Tuning a nanobody against ribonuclease P protein component 4

The target was ribonuclease P protein component 4 from Methanocella: MKGKSKKGRDQRSFNVDLANQRIERLFEMAAEVYPERPDLADRYVDIARRISMRHRVSIPRELKRNVCKDCYAYLRPGSNARVRADGHNVVITCLKCGGVRRYPYK

The starting binder was a 119-residue nanobody: QVQLVESGGGLVQAGGSLRLSCAASGITLSGSRNGWYRQAPGKERELVAGIGAFTGYTYYADSVKGRFTISRDNAKNTVYLQMNSLKPEDTAVYYCAASDFSIGYKKYWGQGTQVTVSS

Co-folded model of the target and the binder:
């Protein structure tokens, strides 16, 4: 009989939990260092993206808005990102590369 | 106005237990990342335990794993740190923090509560 053992599935669930913890922590670290070291903030987000891809764990929707989908910079509204509302969407413009993304209100 | 108010610190003998509380007003803790930090004299402030904003997963520093437990009561808008098997090395001022990832990221801190573990 050849399939994932119960231990193997428990290990995968633990690895997903750990990946989620690391991703959120990296975004927190990026937010905190951004004023002094925006290059380090970009690096933290890059690491979080790699963890997300490696473990196939989604970055929370609320945090995806802090990453430019074109140049992958960490986005801080009011600094390197402009945030505007149009009737039904939040519109985020990356001021580094000009990328624009629209997100529906909730 | 966001306020975080810690309570439950004090003097305890090694091997003993304490439960810290952090009551929040002006912010809903379940929508933010919650953490307990500590700072011992001559040391940098360190994250001891945390609850994630979006996933709810918990984090513990290696030095406290198995001894400390973070929890949150959403109805009371309060986060707790249960500290068991306390050691003199756990002596520090303990701070509650809440991190809000909404537009204009902000982190809020309590005033701290002293924990002293005597040997």
């Amino acid at each position: 009989m050849k399939g994932k053992s119960k231990k193997g599935r428990d290990q995968r669930s633990f690895n997903v939990d750990l990946a989620n913890q690391r991703i959120e922590r990296l975004f927190e670290m990026a937010a905190e260092v951004y004023p002094e070291r925006p290059d380090l903030a970009d690096r933290y987000v890059d690491i979080a993206r790699r963890i997300s891809m490696r473990h196939r764990v989604s970055i929370p929707r609320e945090l995806k808005r802090n990453v430019c989908k074109d140049c992958y910079a960490y986005l801080r509204p009011g600094s390197n990102a402009r945030v505007r509302a149009d009737g039904h969407n939040v519109v985020i413009t990356c001021l580094k590369c000009g990328g624009v993304r629209r997100y529906p209100y909730k | 106005q966001v306020q975080l108010v810690e309570s439950g610190g004090g003097l305890v003998q090694a091997g003993g237990s304490l439960r810290l509380s952090c009551a929040a007003s002006g912010i809903t803790l379940s929508g933010s990342r919650n953490g307990w930090y500590r700072q011992a004299p001559g040391k940098e402030r360190e994250l001891v335990a945390g609850i994630g904003a979006f996933t709810g997963y918990t984090y513990y520093a290696d030095s406290v794993k198995g001894r400390f437990t973070i929890s949150r009561d959403n109805a009371k808008n309060t986060v707790y740190l249960q500290m068991n098997s306390l050691k003199p090395e756990d002596t520090a001022v303990y701070y509650c923090a809440a991190s809000d990832f909404s537009i204009g990221y902000k982190k809020y801190w309590g005033q701290g509560t002293q924990v002293t573990v005597s040997s």

The site centred on a largely acidic helical stretch of the target, from Asp17 to Glu32, with hydrophobic residues such as Leu63 and Pro77 nearby. The nanobody's CDR2 loop covered the Asp17 end, CDR3 covered the Glu32 end, and Arg33 of CDR1 met the middle. Residues are numbered sequentially along each chain, without an antibody numbering scheme.

All structures and binding effects were computed, not measured. A script chose each candidate's substitutions and applied them to the working design, the best one so far.

1. After Ala53Phe and Tyr59Val, the binder showed a large loss in predicted affinity relative to the starting design. Its Phe53 settled against target Glu24, Pro60 and Leu63, but without alanine's backbone hydrogen bond to Glu24. Neighbouring Phe54 lost target Glu62 and Leu63, suggesting that the rings competed for one surface. Binder Val59 packed against target Gln21, while binder Thr58 lost its backbone bond there.

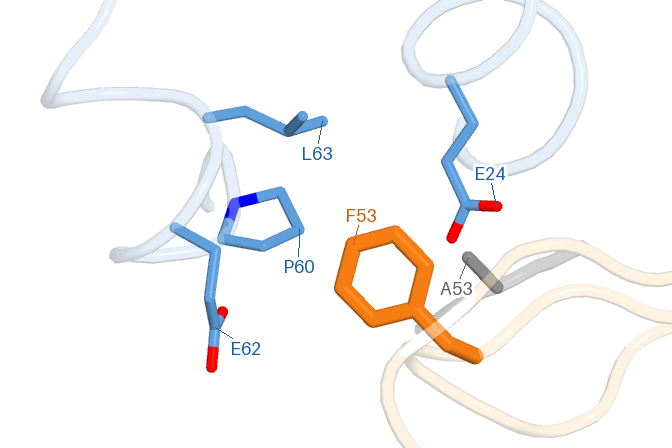
Ala53Phe is shown with the old side chain in gray, the new one in orange, and target Glu24, Pro60, Glu62 and Leu63 in blue. The close-ups each come from a single predicted structure, whose polar contacts are dashed; only those that persist from model to model count as bonds in the text.

2. In silico, the affinity of the Phe54Leu, Tyr57Phe and Tyr105Asp candidate declined steeply. It could not be placed reliably on the target, so only the old contacts offered clues. The binder's tyrosines had hydrogen-bonded to target Asp17 and Glu32, and an aspartate facing Glu32 may also have been repelled.

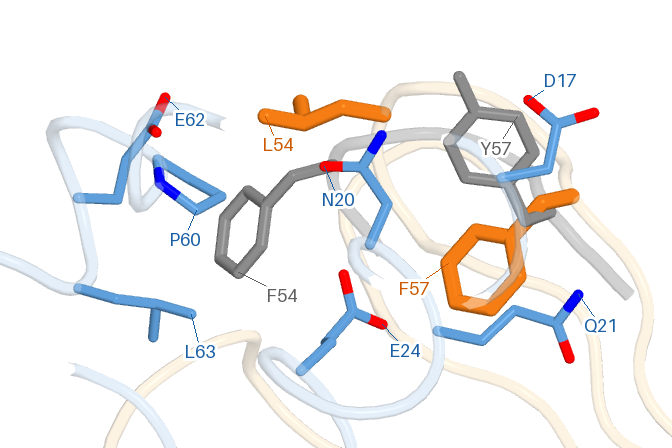
Phe54Leu and Tyr57Phe are overlaid on the earlier design's pose, near target Asp17, Gln21, Glu24 and Leu63.

3. The modelled interface after Tyr57His and Ser99His was much less stable, with no dependable binding geometry. Histidine may have been too short to reach target Asp17 as binder Tyr57 had, and too bulky to replace binder Ser99 in its hydrogen bond to target Glu28.

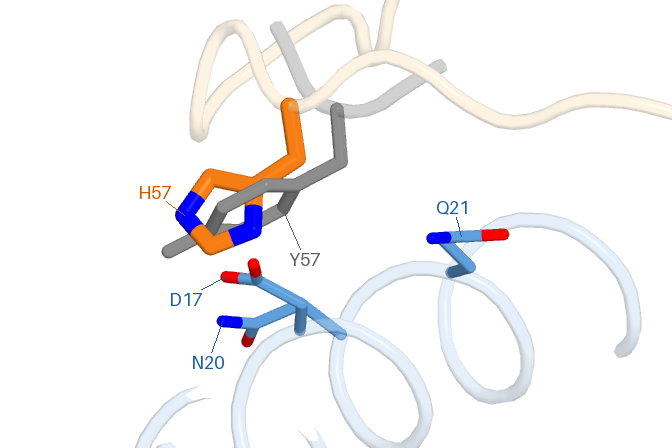
Tyr57His appears beside target Asp17, Asn20 and Gln21.

4. With Phe101Ile, Ile103Ser and Lys107Leu, predicted affinity fell far below that of the working design. The new arrangement was uncertain. Leucine could not keep binder Lys107's salt bridges to target Glu28 and Glu32, and the other substitutions probably thinned the hydrophobic cover over target Leu63, Pro77 and Val83.

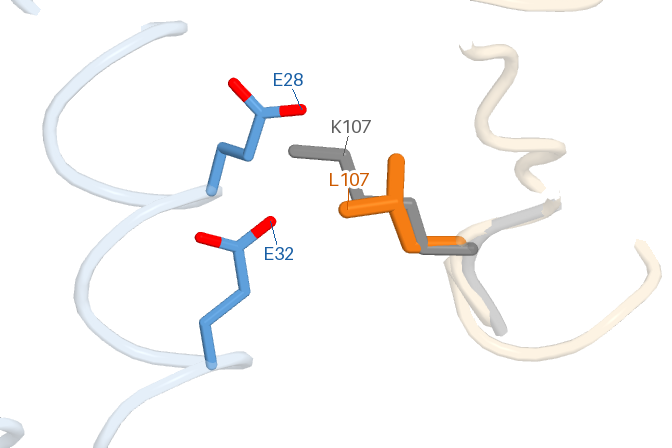
Lys107Leu is superimposed on the earlier design's pose, with target Glu28 and Glu32.

5. The Arg33Lys and Thr58Ile candidate's computed affinity declined, leaving the starting design in place. Binder Arg33 had formed salt bridges with target Glu24 and Glu28, whereas lysine reached only Glu28. Arginine's broad, forked tip probably spanned these acids better. The binder also lost hydrogen bonds from Thr58's backbone to target Gln21 and from Tyr57 to target Asp17, so lysine may not have been the whole cause.

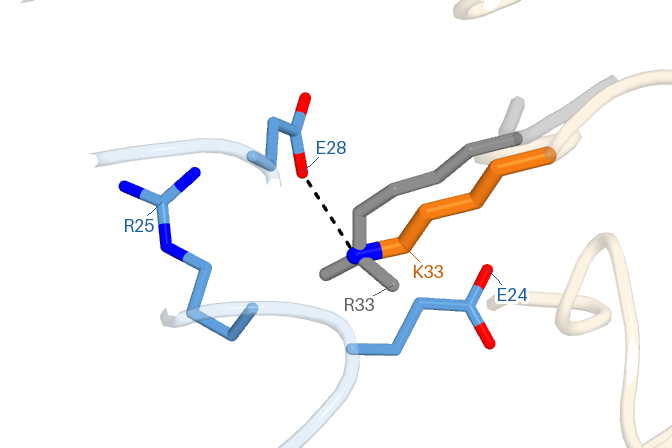
Arg33Lys is shown with target Glu24, Arg25 and Glu28.

6. After Gly52Ser, Ala53Gln and Phe101Leu, the interface was predicted to be more stable, and this candidate became the working design. Binder Ser52 added a hydrogen bond to target Glu24, and Gln53 kept the backbone bond there. Binder Leu101 gave up target Leu63, but its backbone and that of nearby Ile103 now bonded to target Asn66, with Ile103 also reaching target Ile92. The smaller leucine may have let CDR3 settle closer, though no substitution was tested alone. At target Gln21, the binder gained packing from Tyr59 and lost Thr58's backbone bond.

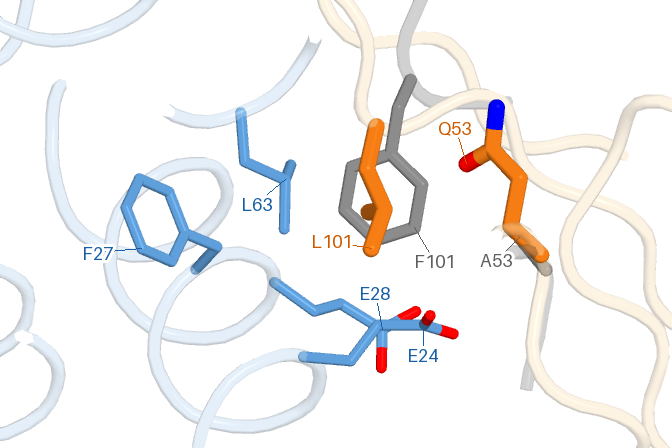
Phe101Leu and Ala53Gln appear with target Glu24, Phe27, Glu28 and Leu63.

7. Ile103Asn and Tyr105Leu brought a large loss in predicted affinity relative to the new working design, and no trustworthy placement. Polar asparagine probably suited target Pro77, Val83 and Ile92 less well than binder Ile103 had. Leucine, meanwhile, could not reproduce binder Tyr105's hydrogen bond to target Glu32.

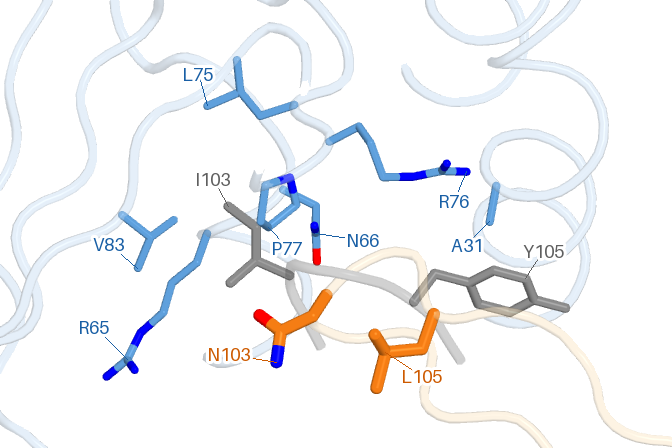
Ile103Asn and Tyr105Leu are shown near target Ala31, Asn66, Pro77 and Val83.

8. In silico, affinity dropped sharply with Gln53Arg and Tyr59Asn. Arginine might seem a natural partner for target Glu24, but binder Gln53 had made a backbone hydrogen bond there, which needed no charge. Asparagine also removed the ring that lay against target Gln21. Without a reliable complex, the cause remained open.

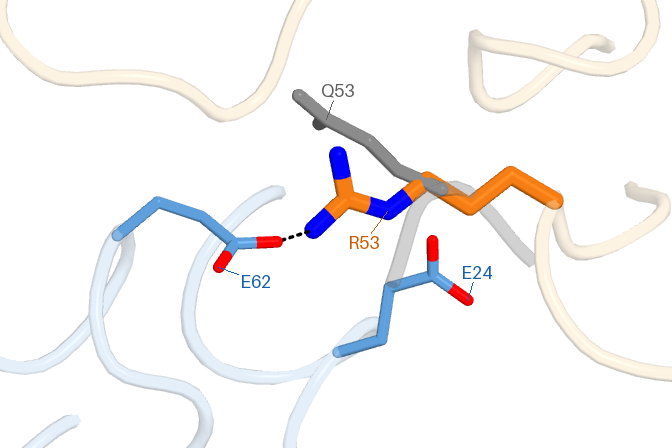
Gln53Arg appears beside target Glu24 and Glu62.

9. The interface after Ser52Asn and Ile103Arg was expected to be far less stable, and its geometry was unresolved. Binder Ser52 had hydrogen-bonded to target Glu24, perhaps with little room for anything larger. Arginine probably fitted poorly on the hydrophobic target patch that binder Ile103 had covered.

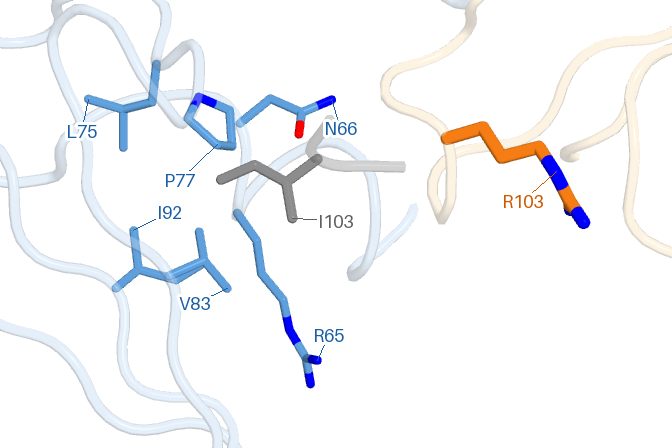
Ile103Arg is laid onto the earlier design's pose, among target Arg65, Asn66, Pro77, Val83 and Ile92.

10. After Ser52Glu and Tyr105His, the binder lost much of its predicted affinity and had no clear position on the target. The new glutamate may have been repelled by target Glu24, serine's former partner. Histidine may also have fallen short of target Glu32, which the tyrosine had reached.

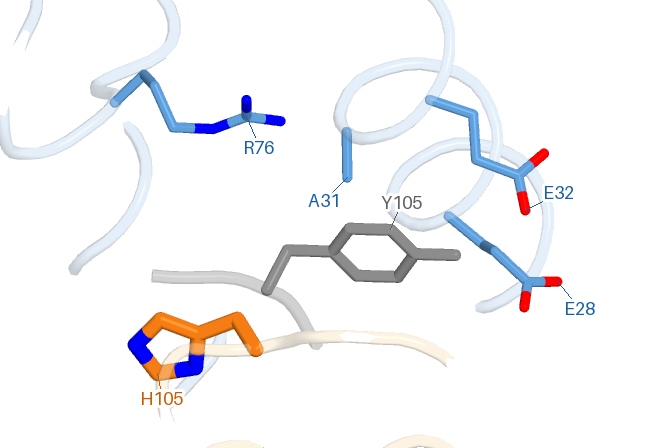
Tyr105His is overlaid on the earlier design's pose, with target Glu28, Ala31, Glu32 and Arg76.

11. Computed affinity for the Phe54Leu, Gly104Gln and Tyr105His candidate declined greatly, and its contacts were too uncertain to read. Binder Phe54 had spread across target Glu24, Pro60, Glu62 and Leu63, which leucine probably covered less fully. Binder Gly104 had only grazed target Pro77 but may have helped CDR3 bend, and the tyrosine bonded to target Glu32 was again removed.

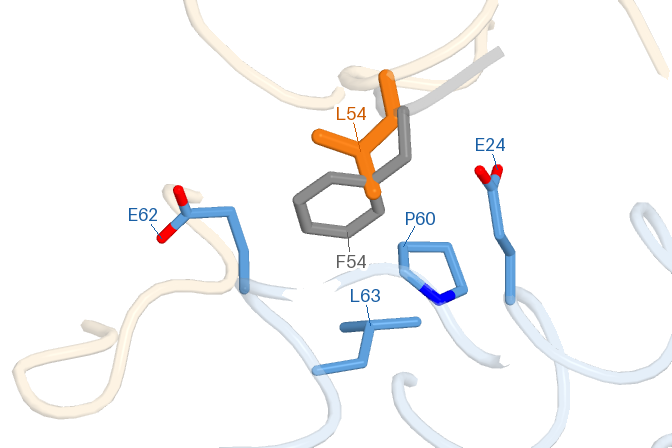
Phe54Leu is shown with target Glu24, Pro60, Glu62 and Leu63.

12. The modelled interface after Tyr57Arg and Tyr59Phe was more stable, and both substitutions were carried forward. In the working design, binder Tyr57 had simply rested against target Asp17. Arginine kept that packing and added a salt bridge, while binder Phe59 preserved the contact with target Gln21. The new charge pair was the likeliest source of the gain, though it was not isolated. Binder Ser52 lost its hydrogen bond to target Glu24.

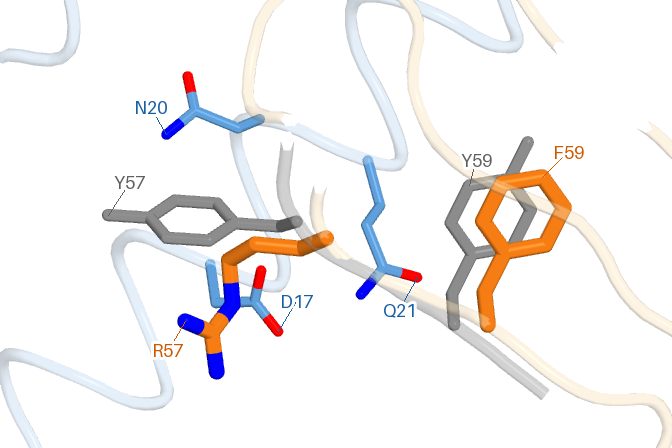
Tyr57Arg and Tyr59Phe appear alongside target Asp17, Asn20 and Gln21.

13. With Leu101Phe and Ser102Glu, predicted affinity fell far below that of the updated working design. The restored ring added packing against target Phe27 and Leu63, yet binder positions 101 and 103 lost their backbone bonds to target Asn66, which may have mattered more. Binder Glu102 found no lasting partner and may have been repelled by target Glu62, which the serine had brushed.

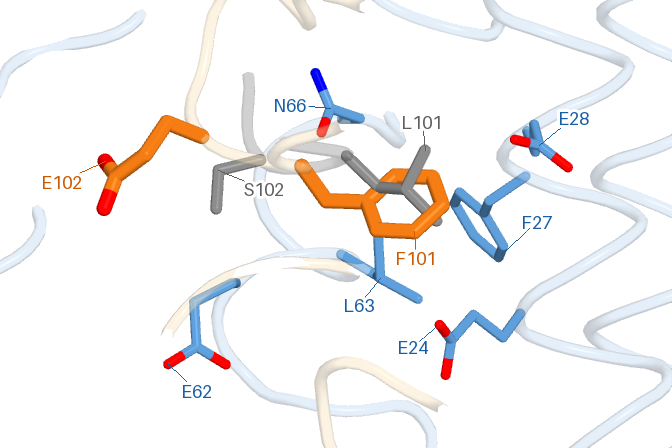
Leu101Phe and Ser102Glu are shown near target Phe27, Glu62, Leu63 and Asn66.

14. In silico, the Thr55Asp and Tyr105Gly candidate's affinity declined steeply. Aspartate kept little of binder Thr55's contact with target Asn20, and glycine gave up the tyrosine's packing at target Ala31 and its hydrogen bond to Glu32. The backbone bonds to target Asn66 also vanished, and binder Lys107 sat near the like-charged target Arg25, suggesting a wider shift in CDR3.

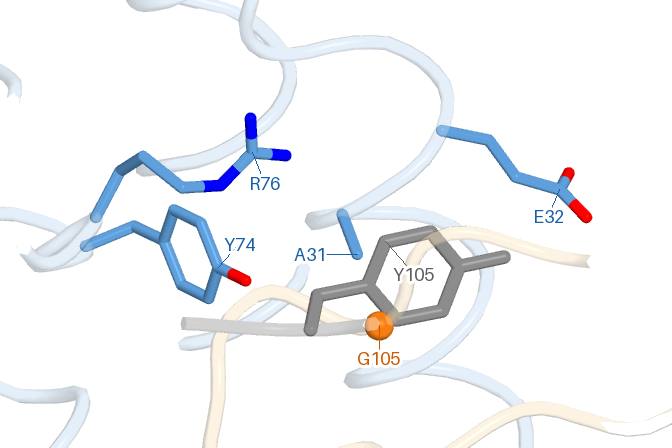
Tyr105Gly appears with target Ala31, Glu32, Tyr74 and Arg76.

15. After Arg57Tyr and Tyr105His, the interface was predicted to be much less stable. Binder Tyr57 still touched target Asp17 but made no salt bridge, and binder His105 only skimmed target Ala31 and Arg76, missing Glu32. CDR3 also lost its bonds to target Asn66 and Ile103's packing against target Pro77. Binder Ser52 regained its bond to target Glu24, apparently too little to compensate.

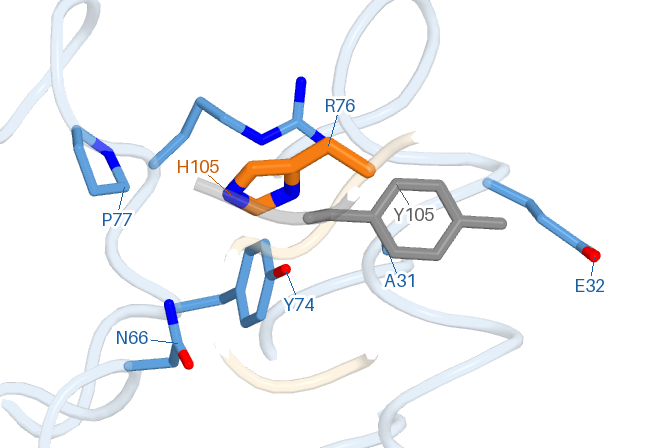
Tyr105His is shown among target Ala31, Glu32, Asn66, Arg76 and Pro77.

16. Arg33Ile and Tyr105Phe produced a large loss in predicted affinity, with no convincing bound arrangement. Isoleucine could not supply binder Arg33's salt bridges to target Glu24 and Glu28, and phenylalanine lacked a hydroxyl to offer target Glu32. Either loss could have been responsible.

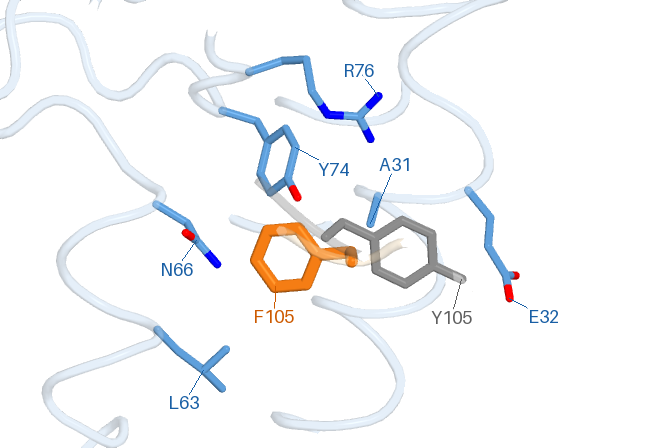
Tyr105Phe is superimposed on the earlier design's pose, near target Ala31, Glu32, Tyr74 and Arg76.

The best design overall was candidate 12, carrying Gly52Ser, Ala53Gln, Tyr57Arg, Tyr59Phe and Phe101Leu. Its interface was modelled with confidence, and it was predicted to bind far better than the start.

Its sequence was: QVQLVESGGGLVQAGGSLRLSCAASGITLSGSRNGWYRQAPGKERELVAGISQFTGRTFYADSVKGRFTISRDNAKNTVYLQMNSLKPEDTAVYYCAASDLSIGYKKYWGQGTQVTVSS

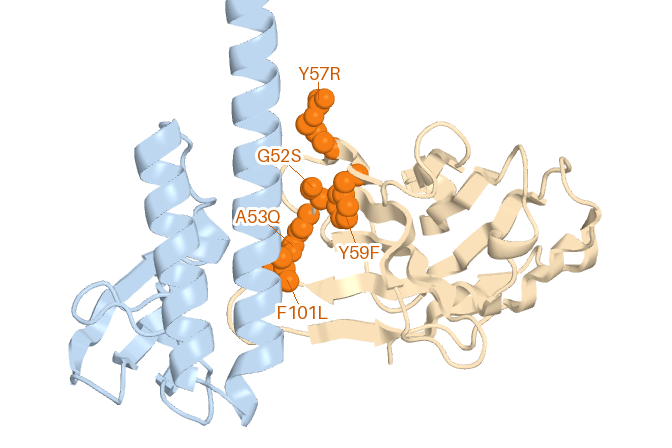
The whole final complex shows the target in pale blue and the binder in pale orange, with side chains that differ from the start as orange spheres.

For this target, the predictions favoured positive charges and hydrogen-bond donors along the acidic helix: binder Arg57 at target Asp17, binder Arg33 across target Glu24 and Glu28, binder Lys107 across target Glu28 and Glu32, and binder Tyr105 at target Glu32. They also favoured hydrophobic cover, with binder Phe54 over target Pro60 and Leu63, binder Ile103 on target Pro77, Val83 and Ile92, and a ring at binder position 59 against target Gln21. Leucine at binder position 101 went with backbone bonds to target Asn66.

Because substitutions always came in groups, these preferences remain inferences. On the binder, the predictions argued against acids facing the target's acids, a second ring beside Phe54, polar or charged residues at position 103, and each replacement tried for Arg33 or Tyr105.